A phenylalanine, flanked by valines on neighbouring stretches of strand, marks the binding site on the target, a DUF3757 domain-containing protein from Photobacterium damselae.

Target sequence: MKCLSHQSLILFSVGLLTTTQIQASSSLEQDPNLYRHYYAAHEIQTYQSDTKQWSTEQASDCLSLTQGPNHTVQFSLVLFATNSHVCAMEGSGIWVGDTIRYLPTPEVREEAPNCELEINVTQDDISLSDIGGACREFYCGIKANIDQARFIRTHTTEQECRLVSD

Starting minibinder, 83 residues: NSVEGISITKSRNEYNEIVIRIKYEAPPPGGGPDDLVPQEREFIFPKKISAEFIINIIIEELKEHIEDPELLEKIKEILKKVL

Predicted structure:
């Protein structure tokens, strides 16, 4: 009675293949519905010099996001503030977690060296943080602010937030 | 800078910010097309901003209030001359 088994040693090591992949790391960066044109309608107060009275007007802020290579995002931003002051900004940012961190140009670094802007993204909204309030000094009229501007993710439009003419 | 019911001026305020004032005639929001009334908008931009940005920002905002594409085009052409 002889029992000789030549059990092939199939390497089982594949148990890790299960792995592995892992996608707890997926982020809003990979959501194709993020890269859209957003609007935020709100009221502003303007002073009418001809009548010397304040009036309430409707204004529509806009933000456009376009996915770039290497974790970058191109963005355009227009914010309307009370008394007709405007912020206008376009540029490039880079994803850090769920935040797009502004990458300033050499001009901005020279003229507004403390400008640190973040675009914070959630499933529900997109909000802007002007860290220390320094970016507004370059991109806004004196009474306008970028900080805490907010766009709701479902408030999209086909109209690009355009800062460059065709 | 005036063309047939349109007046656009560019100036700078005490903070050296660019001030664009636009006067035109158009129906108010919700008004009929023959209900032309004077309108005035003012835009105050940062002191360093390109004319192209100013024009695009103003035209995109005025689209929310002006339905007549011919009027928008006239305003755009005057803005190009002023800026």
């Amino acid at each position: 009675m002889k029992c000789l088994s030549h059990q092939s040693l199939i390497l089982f090591s594949v148990g890790l293949l299960t792995t592995t992949q892992i996608q707890a790391s997926s982020s809003l960066e990979q959501d194709p519905n993020l890269y859209r044109h957003y609007y935020a309608a709100h009221e502003i107060q303007t002073y009418q010099s001809d009548t010397k009275q304040w009036s309430t007007e409707q204004a529509s802020d806009c933000l456009s996001l376009t996915q770039g290579p290497n974790h970058t995002v191109q963005f355009s931003l227009v914010l309307f503030a009370t008394n007709s002051h405007v912020c206008a900004m376009e540029g490039s940012g880079i994803w850090v977690g769920d935040t797009i961190r502004y990458l300033p140009t050499p001009e901005v670094r020279e003229e507004a060296p403390n400008c640190e802007l973040e675009i914070n993204v959630t499933q529900d909204d997109i909000s802007l943080s002007d860290i220390g309030g320094a970016c507004r000094e370059f991109y806004c009229g004196i009474k306008a602010n970028i900080d805490q501007a907010r766009f709701i993710r479902t408030h999209t439009t086909e109209q690009e937030c355009r800062l460059v003419s065709d | 800078n005036s063309v047939e019911g349109i007046s656009i001026t560019k100036s700078r305020n005490e903070y050296n910010e660019i001030v664009i004032r636009i006067k035109y005639e158009a129906p108010p929001p919700g008004g009929g097309p023959d209900d032309l009334v004077p309108q005035e908008r003012e835009f105050i931009f940062p002191k360093k901003i390109s004319a192209e940005f100013i024009i695009n920002i103003i035209i995109e905002e005025l689209k929310e209030h002006i339905e007549d594409p011919e009027l928008l085009e006239k305003i755009k052409e005057i803005l190009k001359k002023v800026l």

Nothing here is measured at the bench; structures and outcomes alike are computed predictions. The binder pairs its third strand with target Ser84 and Val86 and lays a helix across target Val78, Phe80 and Leu163. Each round makes changes to the template, the best design so far, and is compared with it.

Round 1. What is the expected effect on binding of glycine in place of binder Lys48?

Result: It is expected to diminish binding. The lysine, in a loop, rests against target Glu111 and forms a salt bridge with it. The variant cannot be placed confidently on the target, but losing that charge pair and loosening the loop are plausible causes.

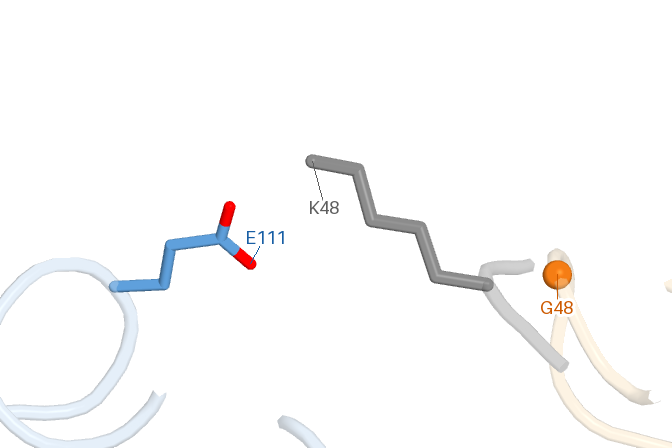
Glycine in place of binder Lys48 near target Glu111, with the old side chain gray, the new residue orange and the target blue. Throughout, dashed lines are the polar contacts of just the one model drawn; only those that persist from model to model count as bonds in the text.

Round 2. What would asparagine in place of binder Ile44 do to the strength of binding, if anything?

Result: It is predicted to weaken it. This third-strand isoleucine makes backbone hydrogen bonds with target Ser84 and Val86 and leans on target His85. No reliable arrangement emerges for the variant. Asparagine, polar and less suited to strands, may unsettle the pairing.

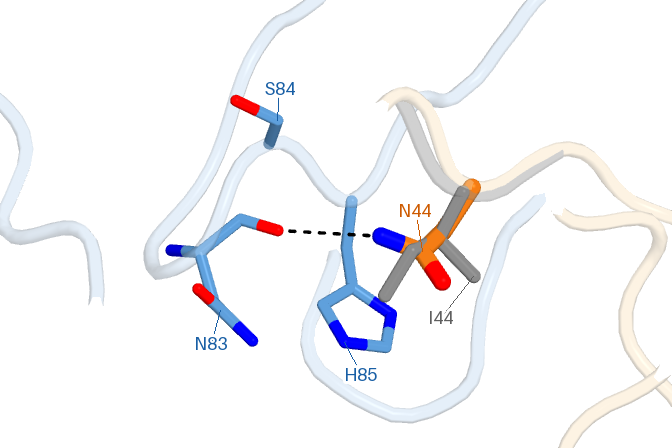
Asparagine in place of binder Ile44, with target Asn83, Ser84 and His85.

Round 3. How is binding affected by lysine in place of binder Tyr15 together with serine in place of Glu40?

Result: Negatively, in the prediction. In the template, loop residue Tyr15 covers target Ile142, while third-strand Glu40 lies near the like charge of target Asp50. The variant's position is uncertain. Losing the ring may outweigh any relief from repulsion, though the two effects cannot be separated here.

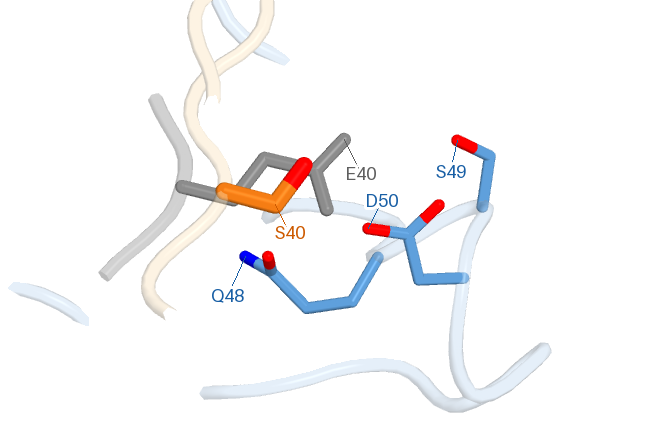
Serine in place of binder Glu40, with target Gln48, Ser49 and Asp50.

Round 4. Can leucines in place of binder Phe43 and Ile57 be regarded as beneficial for engaging the target?

Result: No, the pair is predicted to be detrimental. Phe43, on the third strand, meets target Phe80, and Ile57, on the helix, meets target Val78, Phe80 and Leu163. The variant yields no trustworthy complex. Since leucine is also hydrophobic, shape probably matters at one or both positions.

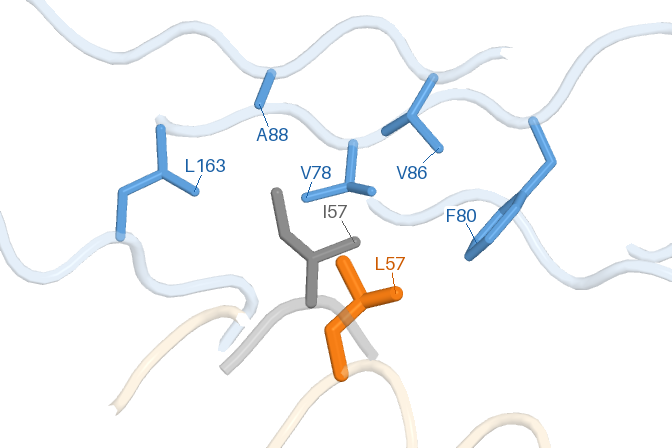
Leucine in place of binder Ile57, among target Val78, Phe80, Val86 and Leu163.

Round 5. Would aspartate in place of binder Glu17 make a stronger or a weaker candidate?

Result: Stronger, by prediction, and it becomes the template. This second-strand residue keeps its contact with target Gly141 and its hydrogen bond to the backbone of target Ile142. Its packing against Ile142 goes, as does that of binder Glu42 against target Ser84. A shorter side chain may hold the bond with less freedom to lose, but the contacts alone do not explain the gain.

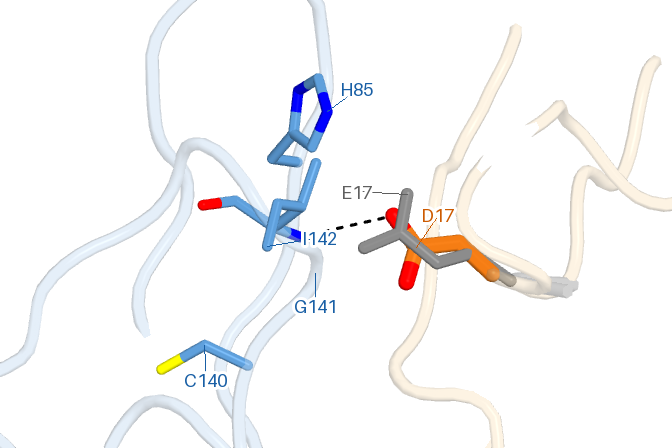
Aspartate in place of binder Glu17, beside target Gly141 and Ile142.

Round 6. Should phenylalanine in place of binder Pro46 and threonine in place of Glu60 go forward in affinity maturation?

Result: No; together they are predicted to undermine binding. The loop proline touches target Tyr139 and Cys140, whereas the phenylalanine touches target Ala88, Phe138 and Tyr139. On the helix, threonine trades a hydrogen bond to target Gln159 for simple contact, and binder Asp17 loses touch with target Gly141. Proline's rigidity may matter, but either change could be responsible.

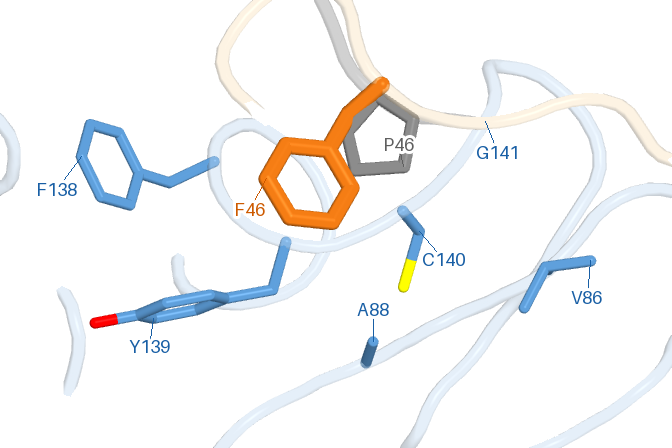
Phenylalanine in place of binder Pro46, with target Ala88, Phe138, Tyr139 and Cys140.

Round 7. What effect on binding is expected from leucine in place of binder Glu64?

Result: It is expected to enhance binding greatly, and it joins the template. The glutamate, on the helix, has no lasting contact with the target. Leucine settles on target Ala59 and Ser60, and binder Glu61 now reaches Ala59 too. A nonpolar side chain probably covers these small strand residues better than a charged one that prefers water.

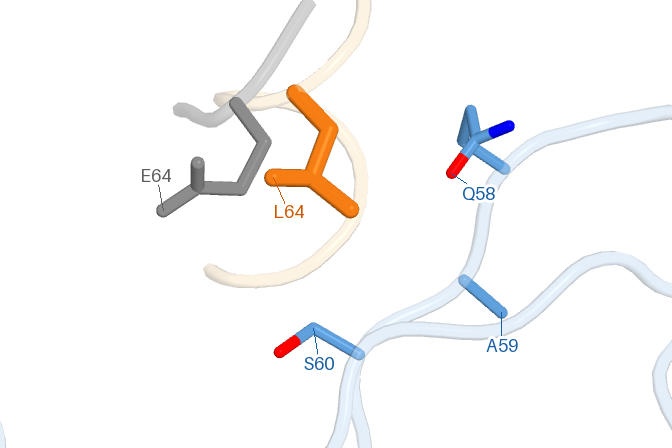
Leucine in place of binder Glu64, with target Gln58, Ala59 and Ser60.

Round 8. What would you expect leucine in place of binder Phe45 to do to the strength of binding?

Result: Weaken it sharply, the prediction says. Both side chains lie against target Val86 from the third strand, so the contacts do not account for the drop. The larger ring may fill the space better or brace the binder's own fold.

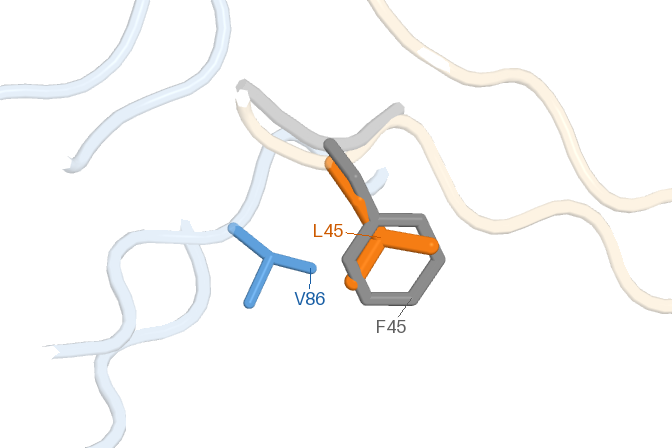
Leucine in place of binder Phe45, beside target Val86.

Round 9. How is binding affected by leucine in place of binder Asn56?

Result: Very negatively, as modelled. From the helix, asparagine lies along target Leu163, Val164 and Ser165 and hydrogen-bonds to the Leu163 backbone. Leucine still touches the first two but cannot make that bond, and binder Glu52 loses its own bond to the backbone of target Ser165. The amide seems to help pin the target's tail.

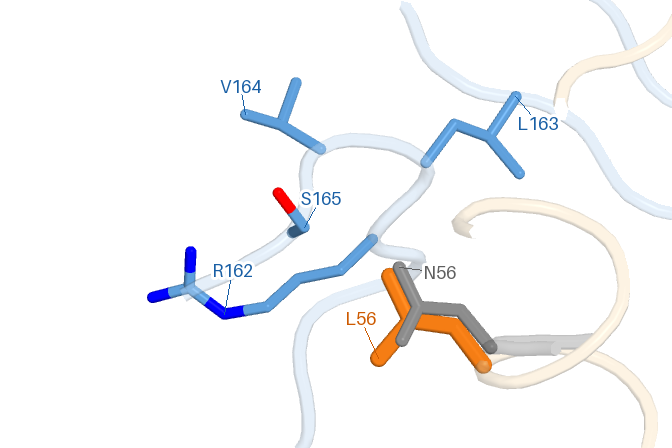
Leucine in place of binder Asn56, along target Arg162 to Ser165.

Round 10. Is lysine in place of binder Glu60 beneficial for engaging the target?

Result: No, it is predicted to be inconsequential, and the template stands. Glutamate only grazes target Gln159, while lysine lies against target Gln159, Cys161 and Leu163. Nearby, binder Glu52 and Phe53 gain some contacts and lose others, so the shifts may cancel.

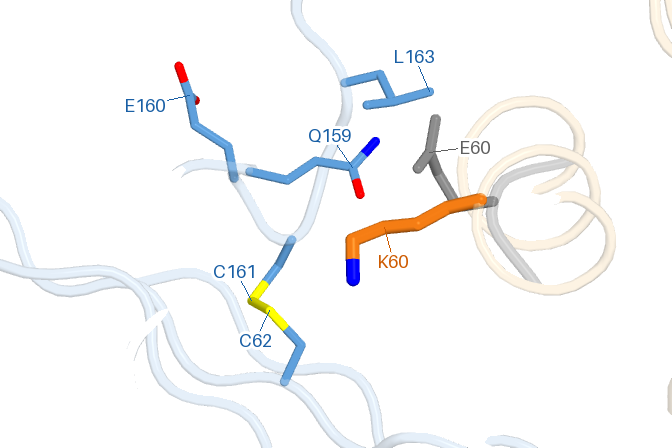
Lysine in place of binder Glu60, with target Gln159, Cys161 and Leu163.

Round 11. Would the variant with arginine in place of binder Lys23 be a stronger or a weaker candidate?

Result: Neither; it is computed to be equivalent, so lysine stays. This second-strand lysine forms a salt bridge with target Asp50, whereas arginine merely brushes target Ser49. The bridge apparently contributes little.

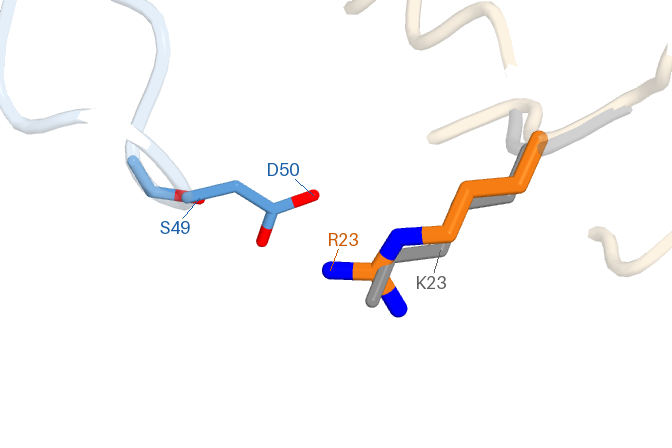
Arginine in place of binder Lys23, near target Ser49 and Asp50.

Round 12. Should alanine in place of binder Leu64 be carried forward?

Result: No; it is expected to undermine binding. Leucine's contacts with target Ala59 and Ser60 vanish, and alanine finds no stable partner. Taken with the earlier glutamate, this suggests that the position needs reach as well as nonpolar character.

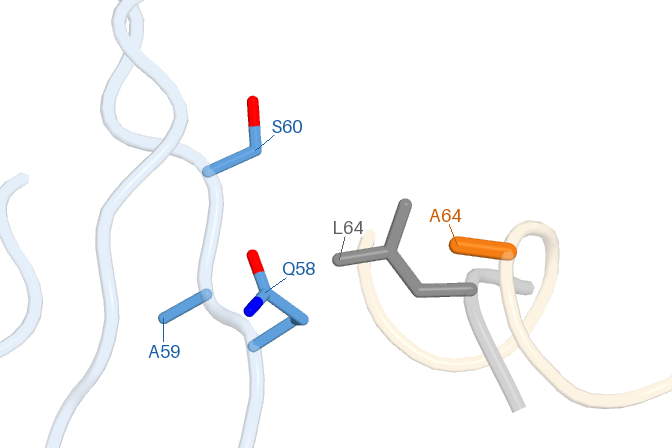
Alanine in place of binder Leu64, with target Gln58, Ala59 and Ser60.

Round 13. What is the expected effect of glutamine in place of binder Lys63?

Result: It is expected to diminish binding greatly. This helix lysine has no persistent target contact and glutamine only skims target Gln159, so direct contacts explain little. The cause may be a shifted helix, since binder Glu52, Ile57 and Leu64 lose touch with target Val164, Val86 and Ala59, respectively.

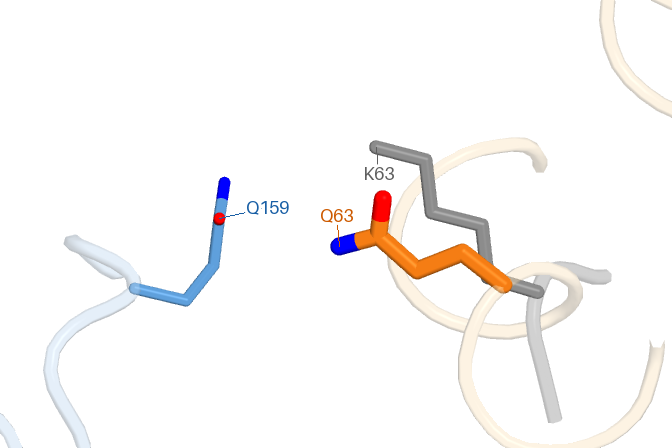
Glutamine in place of binder Lys63, near target Gln159.

Round 14. What would asparagine in place of binder Glu60, with phenylalanine in place of Glu61, do to binding?

Result: They are predicted to strengthen it, and both enter the template. Where Glu60 scarcely reaches target Gln159, asparagine hydrogen-bonds to the backbone of target Leu163 and Ser165 and touches Val164. Phenylalanine keeps Glu61's contacts with target Ala59 and Phe80 and adds the target's own Ile44. Binder Phe43 moves from target Phe80 to Ser84. An amide suits exposed backbone and a ring suits a hydrophobic patch, but neither change can be credited alone.

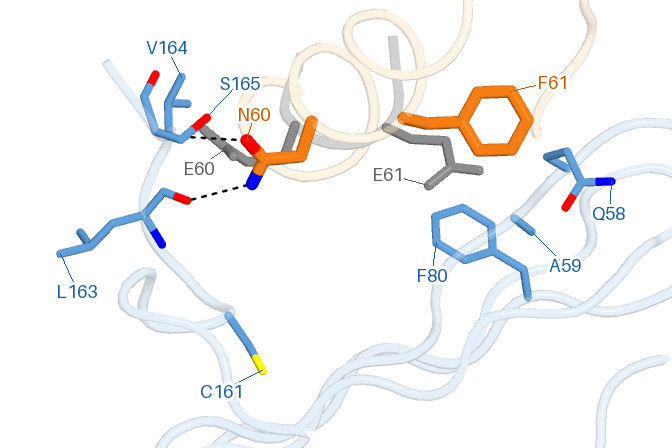
Asparagine and phenylalanine in place of binder Glu60 and Glu61, with target Ala59, Phe80, Leu163 and Ser165.

Round 15. How is binding affected by valine in place of binder Ile44?

Result: Hardly at all, as predicted, and isoleucine stays. Valine preserves the backbone bonds to target Ser84 and Val86 and the contact with target His85. Unlike asparagine, both residues are nonpolar and beta-branched, which probably supports the strand.

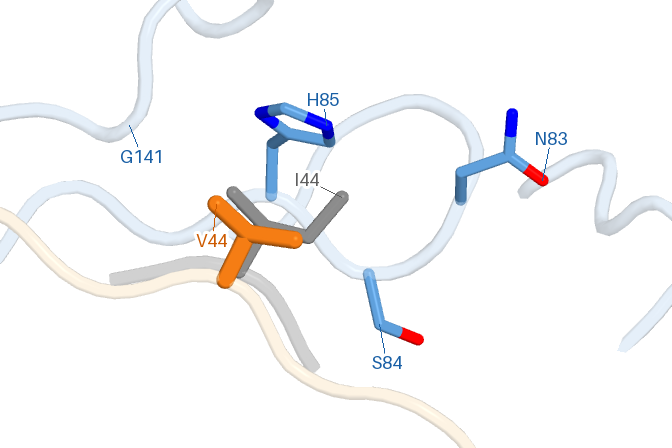
Valine in place of binder Ile44, with target Asn83, Ser84 and His85.

Round 16. Can tyrosine in place of binder Glu40 be regarded as beneficial?

Result: No, its computed effect is negligible, and it is not kept. Tyrosine rests on target Asp50, where glutamate brings a like charge close. That repulsion is presumably mild, perhaps screened by water.

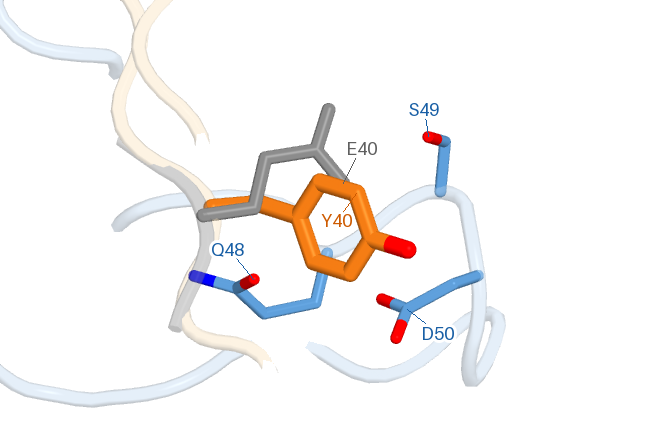
Tyrosine in place of binder Glu40, with target Gln48, Ser49 and Asp50.

The best design overall is the template from round 14, carrying Asp17, Asn60, Phe61 and Leu64. It ranks far above the start, and its interface is predicted with confidence.

Final sequence: NSVEGISITKSRNEYNDIVIRIKYEAPPPGGGPDDLVPQEREFIFPKKISAEFIINIIINFLKLHIEDPELLEKIKEILKKVL

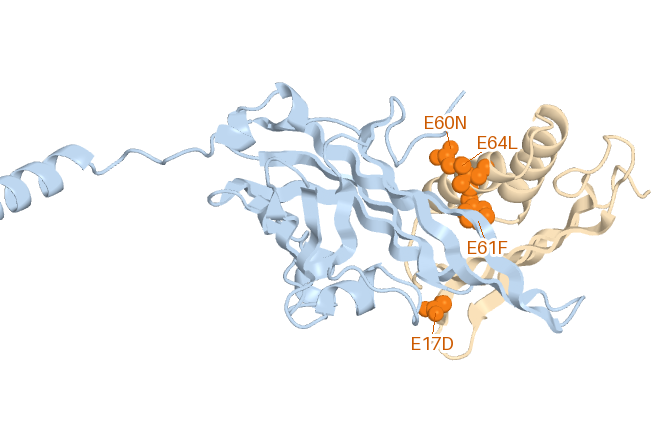
The final complex, with the target pale blue, the binder pale orange and side chains that differ from the start as orange spheres.

Against this target, the predictions favor a binder strand paired with target Ser84 and Val86, with isoleucine or valine at binder position 44 and phenylalanine at 45. Around it, they favor lysine at 48 facing target Glu107 and Glu111, and aspartate at 17 bonded to the backbone of target Ile142.

On the binder helix, they favor hydrophobic side chains toward the target's strands, notably leucine at 64, and polar ones toward its tail: asparagine at 56 and lysine at 63, which bonds to target Ser165 in the final design. Binder Asn60 and Phe61 follow the same division but are supported only as a pair. Binder Tyr15, Phe43, Pro46 and Ile57 seem worth keeping, also on paired evidence, while positions 23 and 40 tolerate the single changes tried.

The predictions argue against glycine at binder position 48, asparagine at 44, smaller side chains at 45 or 64, glutamine at 63, and trading the hydrogen bond at 56 for hydrophobic contact alone.